Antibody Fv variants against an HxlR family transcriptional regulator

The target was an HxlR family transcriptional regulator: MTAGQKCPVETTVDVTGGKWKPMIIYRLLDGPRRFGELRRLVGDPSQRSLTMQLRELEADGIVDREVFAEVPPRVEYSLTPFGQTLAPVLIAMRDWGIAFQKRRSQSEACLR

The starting Fv, with VH and VL each numbered sequentially, was: VH: QITLKESGPTLVKPTQTLTLTCTFSGFSLSTNKVKVSWIRQPPGKALEWLASITGYNVKFYNPSLKSRLTVTKDTSKNQVVLTMTNMDPVDTATYYCARNYRRRFDYWGQGTLVTVSS VL: DIQMTQSPSSLSTSVGDRVTITCRASQDIDEEVAWYQQKPGKAPKLLIYDASNLASGVASRFSGSGSGTDFTFTISSLQPEDVATYFCQQSLLLRFTFGQGTKLEIK

A model of the two together, with the target as the first chain:
Amino acid sequence: MTAGQKCPVETTVDVTGGKWKPMIIYRLLDGPRRFGELRRLVGDPSQRSLTMQLRELEADGIVDREVFAEVPPRVEYSLTPFGQTLAPVLIAMRDWGIAFQKRRSQSEACLR
Amino acid sequence: QITLKESGPTLVKPTQTLTLTCTFSGFSLSTNKVKVSWIRQPPGKALEWLASITGYNVKFYNPSLKSRLTVTKDTSKNQVVLTMTNMDPVDTATYYCARNYRRRFDYWGQGTLVTVSS
Amino acid sequence: DIQMTQSPSSLSTSVGDRVTITCRASQDIDEEVAWYQQKPGKAPKLLIYDASNLASGVASRFSGSGSGTDFTFTISSLQPEDVATYFCQQSLLLRFTFGQGTKLEIK
């Protein structure tokens, strides 16, 4: 290990974190999607923002972009084999989020 | 030609564990585009999705049943195995395995009826 | 969890009639709907995916439409072999839920 090597948790956050990347990865867990589908499913980020997020995920080897020769060209995004290994991470985040939402809901019910 | 076939016991006693095997041919789980899924149908009732597994060993479970379900695969045998614990008469159903491709179930096994009774 | 509510639960009509079945999702599911045909004692058969796309080898009298929460399945001219139960399926959020089904009969 060299000086300055990040904690592995920090590396995971750098690759998967932010407002859009976790949702992008999550929505691709069940197969390929076109840009427009993905944009709607992750909460309508700007086209520029989604493009940048997808390029970063592609550069990190998480997302694959496939172009099909059609008129107009059809473009699909999917998880790479390595990107698929993030599934347990995203599912754990979802499961924890569900539990947190439930606790918040029960707490509110108790106060009222 | 894509085929799937369910095998396992047809009669199970309450509290026992059910183990079902799906043997498939004509496709591979080595791609990231397909899953094998388990779906059940109680007599005269709606279909209920149970679990899915990918070739990368990513597993998805119906949240209402997750504590009772385990899905595994043996890629070399083209098999997927479902285990369901603590069986109850309400779990009497026809159990299907199916290929999930791009979020739809395009090929189904014939199904196997599993009866849970004393 | 996303619930799919079908209407009607059963339908009896004549050969040649137009059949319409609806499915409502409890939340916006975009176009993530498939429709299946199931004959008694048989496994389901995929007819429609992504709300409106006809599956391979499926007759053109079958069609689907809708987006968001409201989806429609149509048989343009009912044939005797179309006697079956029909149901919708949503596939959003890595979970699959099915409508309760519509039993279709011929008078």

All structures and binding outcomes described here were computed, and none was measured.

The first trial made the substitution VH Arg103Gln, and the variant was expected to fall short of the starting design in binding the target. In CDR-H3, arginine had hydrogen-bonded to the backbone of target Asp30, Gly31 and Pro32 and formed a salt bridge with Asp30. It also lay against target Asp30 and Arg33, despite sharing the latter's charge. Glutamine gave no reliable pose, perhaps because a shorter, neutral side chain could not hold this loop. Arginine stayed.

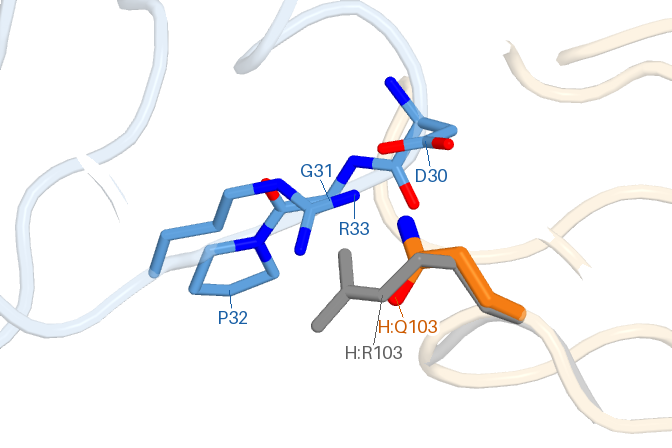
VH Arg103Gln, overlaid on the earlier pose, with the old side chain in gray, the new one in orange and target Asp30, Gly31, Pro32 and Arg33 in blue. Each close-up shows one of several predicted models, with close polar atoms joined by dashes; only those that persist from model to model count as bonds in the text.

The second trial assessed the neighbouring VH Arg102Phe, and the predicted verdict was detrimental. Arginine had rested on target Pro32 and formed a salt bridge with Glu76, on a target strand. The variant could not be placed with confidence. Phenylalanine offers a carboxylate neither a charge nor a hydrogen bond, which may explain the loss, and it was dropped.

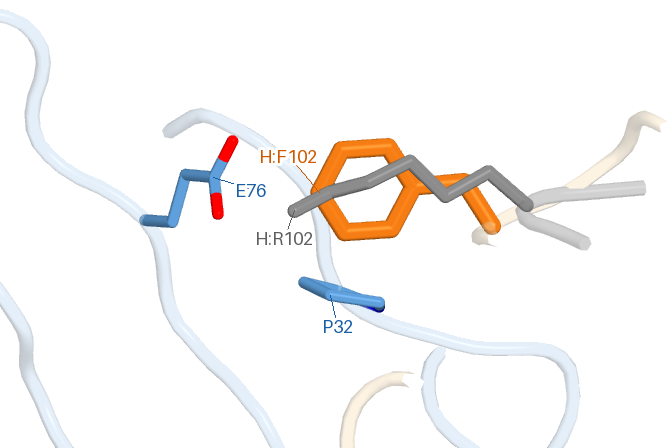
VH Arg102Phe beside target Pro32 and Glu76.

On the next prediction, VH Arg102Tyr would make binding stronger. Tyrosine gave up the salt bridge but kept the contact with target Pro32, and it both packed against and hydrogen-bonded to target Glu76. VH Lys33 also came to rest on Pro32. A ring tipped with a hydroxyl seemed to suit a surface that combines a proline with an acid, and this variant became the best design so far.

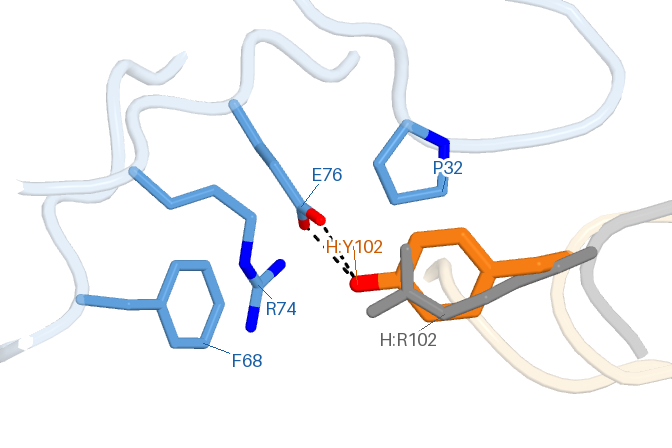
VH Arg102Tyr with target Pro32, Phe68, Arg74 and Glu76.

Upon VH Tyr102Trp, the complex was predicted to form far less readily. Where tyrosine had engaged target Pro32 and Glu76, tryptophan yielded no dependable arrangement. Its ring system is larger and carries its hydrogen-bond donor elsewhere, so it probably could not reproduce that fit. Tyrosine was kept.

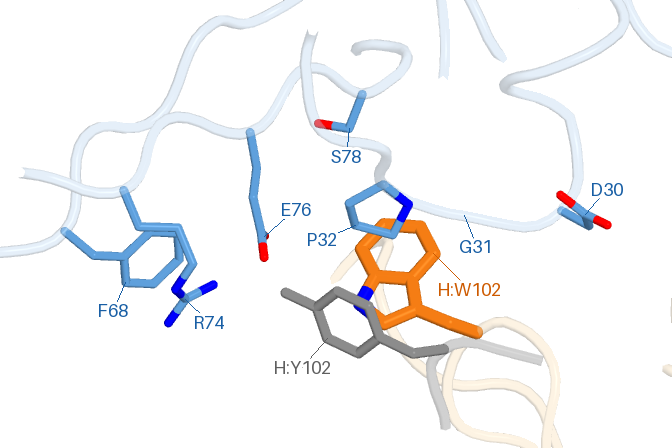
VH Tyr102Trp, overlaid on the earlier pose, among target residues including Pro32, Phe68, Arg74 and Glu76.

Versus the best design so far, the VH Asn32Ser variant was predicted to be about as good a binder. In CDR-H1, asparagine had hydrogen-bonded to target Ser78 and the backbone of Leu79, whereas serine only grazed these and nearby residues. Those bonds apparently added little net benefit, as can happen when polar groups must shed water to pair. Asparagine remained.

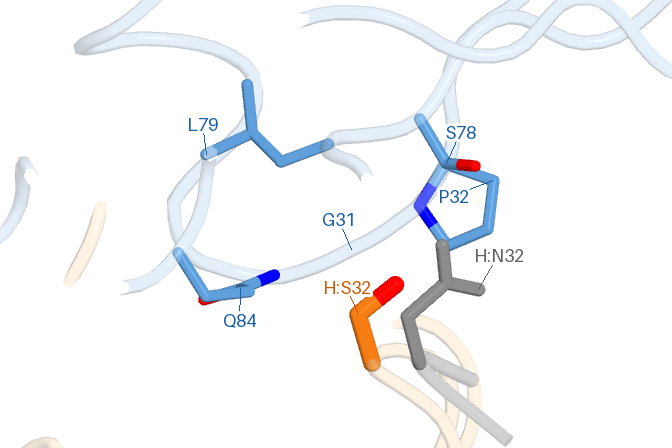
VH Asn32Ser near target Gly31, Pro32, Ser78, Leu79 and Gln84.

Given VH Asn32Trp, the variant was expected to fall far short of the best design so far. No trustworthy pose replaced the one in which asparagine met target Ser78 and Leu79. Since serine had given up the same hydrogen bonds harmlessly, bulk was the likelier problem. The substitution was discarded.

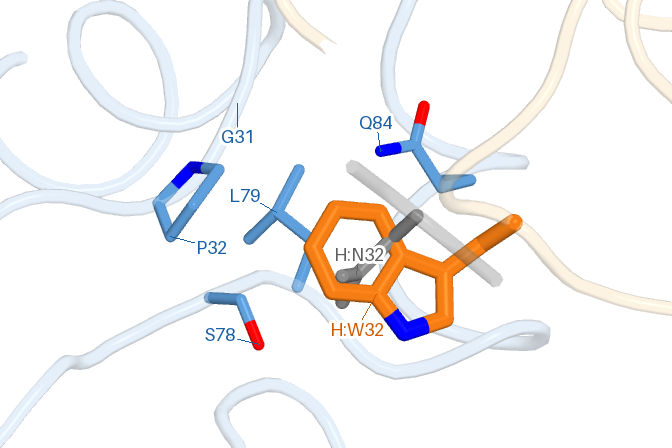
VH Asn32Trp near target Gly31, Pro32, Ser78, Leu79 and Gln84.

VH Arg103His was assessed next, and the computed verdict was strongly detrimental. Arginine's bonds to the target loop from Asp30 to Pro32 gave way to an uncertain pose. Histidine is shorter and mostly uncharged at neutral pH, so it plausibly lacked the reach and the spread of donors needed there. It was not kept.

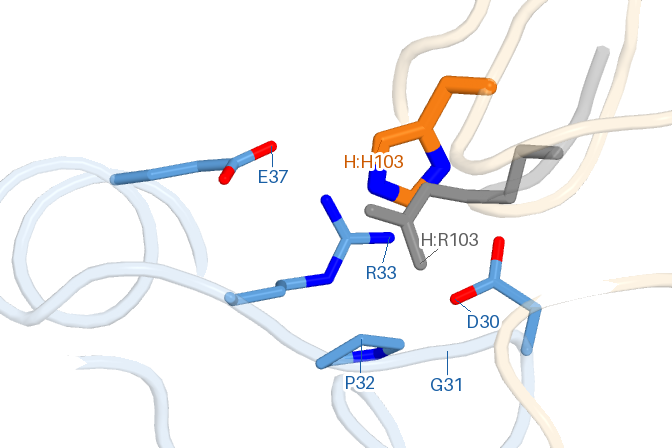
VH Arg103His with target Asp30, Gly31, Pro32, Arg33 and Glu37.

On the following prediction, VH Arg103Ser would make binding much weaker. This complex could not be modelled reliably either. Serine can donate a hydrogen bond, but it was probably too short to reach the loop backbone or lie along target Asp30 and Arg33 as arginine had. Arginine again stayed.

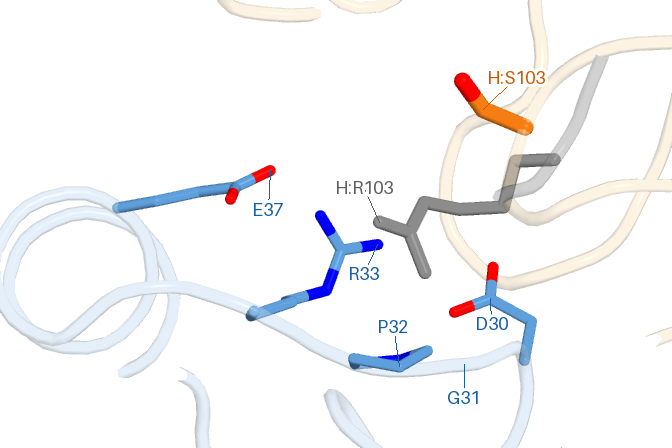
VH Arg103Ser, overlaid on the earlier pose, with target Asp30, Gly31, Pro32, Arg33 and Glu37.

Upon VH Asn32Phe, the complex was expected to form far less readily. Asparagine had fitted beside target Ser78 and Leu79, but no convincing placement emerged with phenylalanine. As with tryptophan, this suggested too little room for a ring, and the variant was set aside.

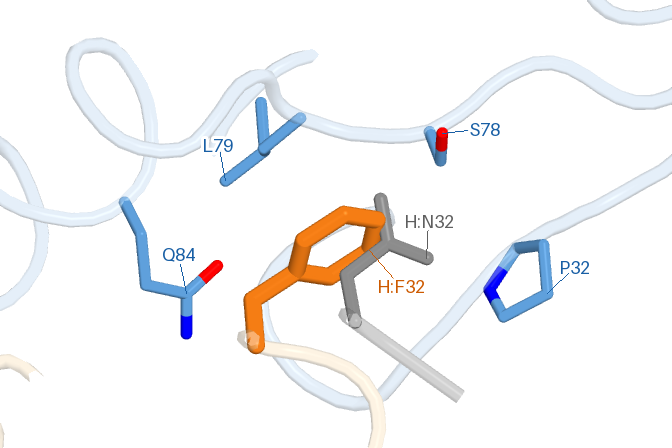
VH Asn32Phe beside target Pro32, Ser78, Leu79 and Gln84.

Versus the best design so far, the VH Lys35Val variant was predicted to be much the weaker binder. This CDR-H1 lysine had hydrogen-bonded to the backbone of target Asp30, and with valine the pose was unresolved. A short, branched hydrocarbon can neither make that bond nor complement the nearby acid, and either loss might have mattered. Lysine was retained.

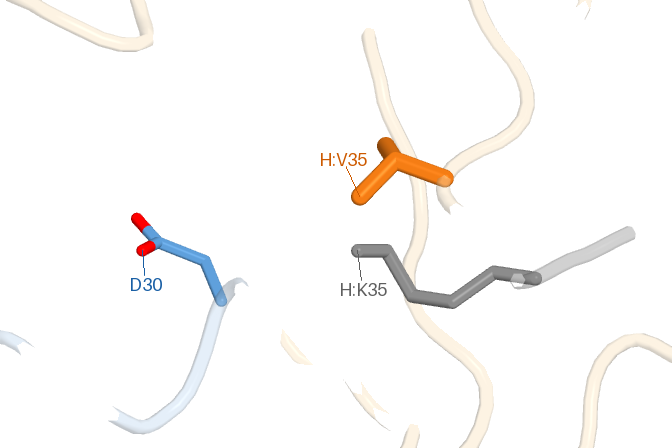
VH Lys35Val beside target Asp30.

Given VH Asn32Tyr, the variant was expected to bind far less well than the best design so far. Asparagine's contacts with target Ser78 and Leu79 had no clear replacement, because the pose was in doubt. Adding a hydroxyl did not rescue the ring, which again pointed to size more than polarity. Asparagine stayed.

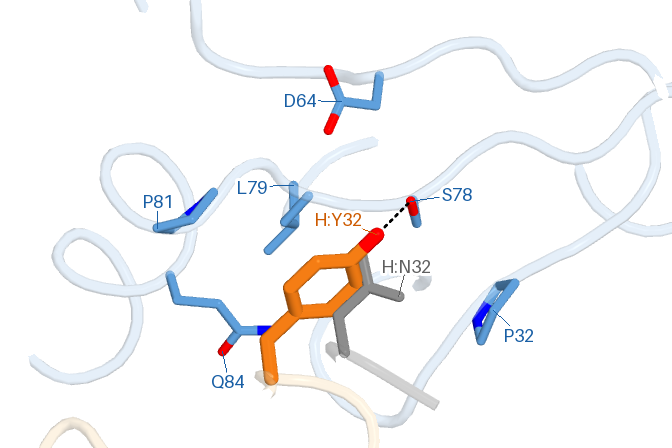
VH Asn32Tyr among target Pro32, Asp64, Ser78, Leu79, Pro81 and Gln84.

The next trial assessed VL Phe96Lys, in CDR-L3, and the predicted verdict was beneficial. Phenylalanine had made no consistent contact with the target, whereas lysine formed a salt bridge with target Asp30. The other partners of that acid adjusted: VH Lys35 traded its backbone hydrogen bond for a salt bridge, and VH Arg103 lost its own salt bridge. The gain probably came from better charge pairing around Asp30 overall. This became the best design so far.

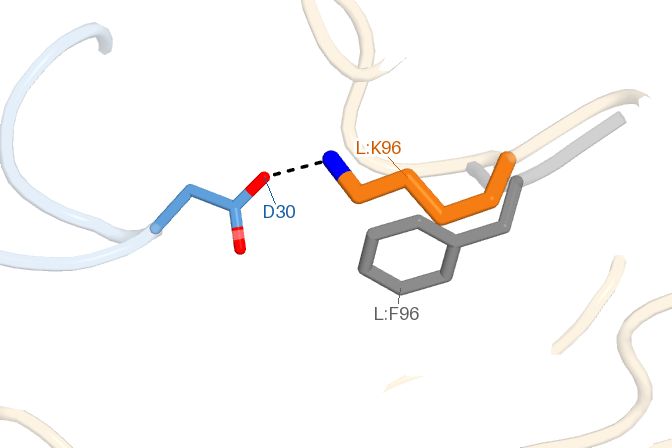
VL Phe96Lys beside target Asp30.

On the prediction for VH Arg103Tyr, binding would be weaker. Tyrosine kept the hydrogen bonds to the backbone of target Gly31 and Pro32 and added one to Arg33, but lacked arginine's bond to the Asp30 backbone. The pose also moved. VH Asn32 left target Ser78 and Leu79 for the backbone of Leu28 and Leu29, VH Tyr56 lost contact with target Pro81, and VH Lys35 regained its bond to the backbone of target Asp30. Removing the like charge beside target Arg33 apparently did not make up for this rearrangement, and arginine was kept.

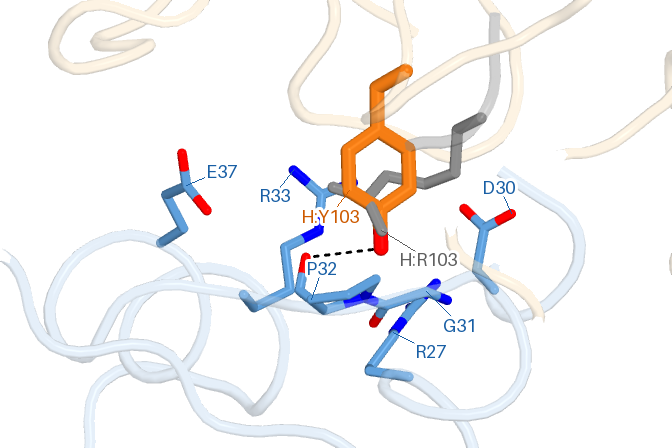
VH Arg103Tyr with target Arg27, Asp30, Gly31, Pro32, Arg33 and Glu37.

Upon VL Leu93Thr, the complex was predicted to form more readily. In CDR-L3, leucine had only brushed target Asp30, while threonine settled against Leu111 on a target helix. The smaller, branched side chain may have fitted that surface better, although its hydroxyl showed no bond to the target. The variant became the best design so far.

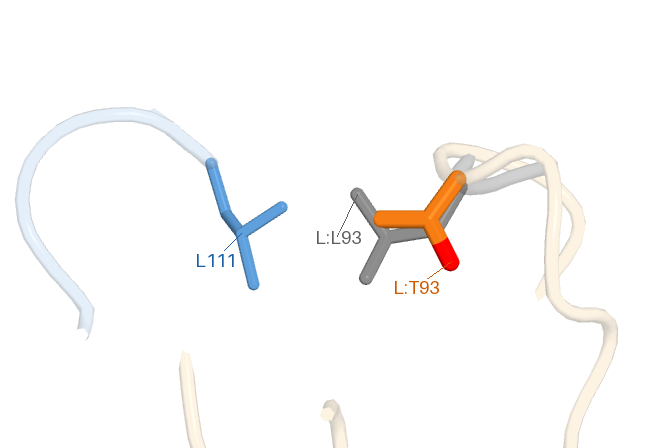
VL Leu93Thr beside target Leu111.

Versus that design, the VH Val58Thr variant was modelled as a roughly equal binder. In CDR-H2, valine had leaned on target Gln84, and the similarly shaped threonine hydrogen-bonded to it instead. The two kinds of contact seemed about equivalent here, and valine remained.

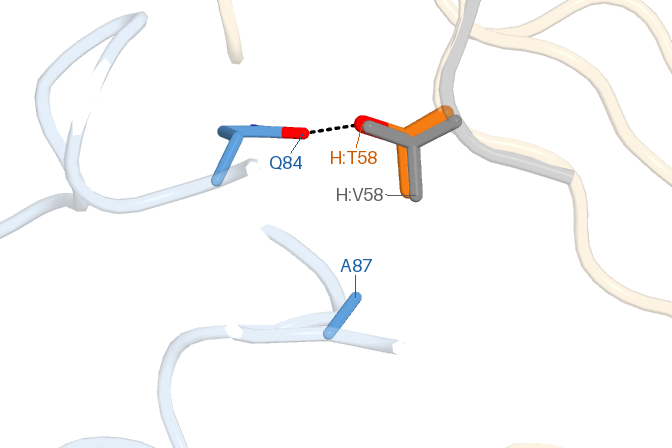
VH Val58Thr near target Gln84 and Ala87.

Given VH Tyr102Phe, the variant was expected to fall far short of the best design so far. The ring still lay on target Pro32, but both the packing and the hydrogen bond with target Glu76 disappeared. Because these side chains differ only by a hydroxyl, the comparison strongly suggested that this group's contact with Glu76 mattered. Tyrosine was retained.

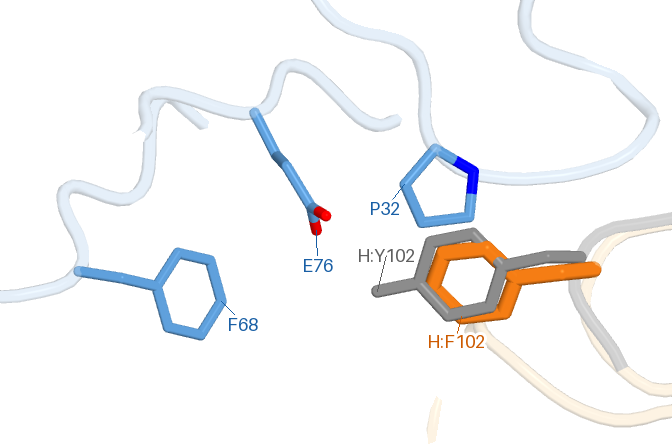
VH Tyr102Phe with target Pro32, Phe68 and Glu76.

The best design overall carried VH Arg102Tyr, VL Phe96Lys and VL Leu93Thr, and was predicted to bind far better than the start: VH: QITLKESGPTLVKPTQTLTLTCTFSGFSLSTNKVKVSWIRQPPGKALEWLASITGYNVKFYNPSLKSRLTVTKDTSKNQVVLTMTNMDPVDTATYYCARNYYRRFDYWGQGTLVTVSS VL: DIQMTQSPSSLSTSVGDRVTITCRASQDIDEEVAWYQQKPGKAPKLLIYDASNLASGVASRFSGSGSGTDFTFTISSLQPEDVATYFCQQSLTLRKTFGQGTKLEIK

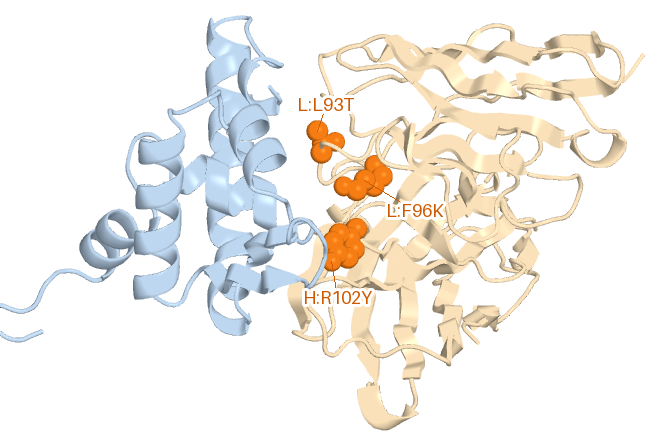
The whole final complex, with the target in pale blue, the binder in pale orange and the side chains that differ from the start as orange spheres.

The predictions favored a binder centred on the target loop from Asp30 to Arg33 and the nearby Glu76. At VH 103 they preferred arginine, a long hydrogen-bond donor to the loop backbone, over glutamine, histidine, serine and tyrosine. At VH 102 they preferred tyrosine, with a ring for target Pro32 and a hydroxyl for Glu76, over arginine, phenylalanine and tryptophan. Around target Asp30 they favored positive charge, with lysines at VH 35 and VL 96 outperforming the hydrophobic alternatives tried.

Elsewhere, the predictions favored threonine over leucine at VL 93, against target Leu111, and accepted valine or threonine at VH 58, beside target Gln84. At VH 32 they favored a small polar side chain, either asparagine or serine, and weighed heavily against aromatic rings. The final model also included hydrophobic contacts from VH Tyr56, VH Phe60 and VL Leu94, and salt bridges from VL Asp30 to target Arg40 and from VL Glu32 to target Arg33, but no trial tested their importance.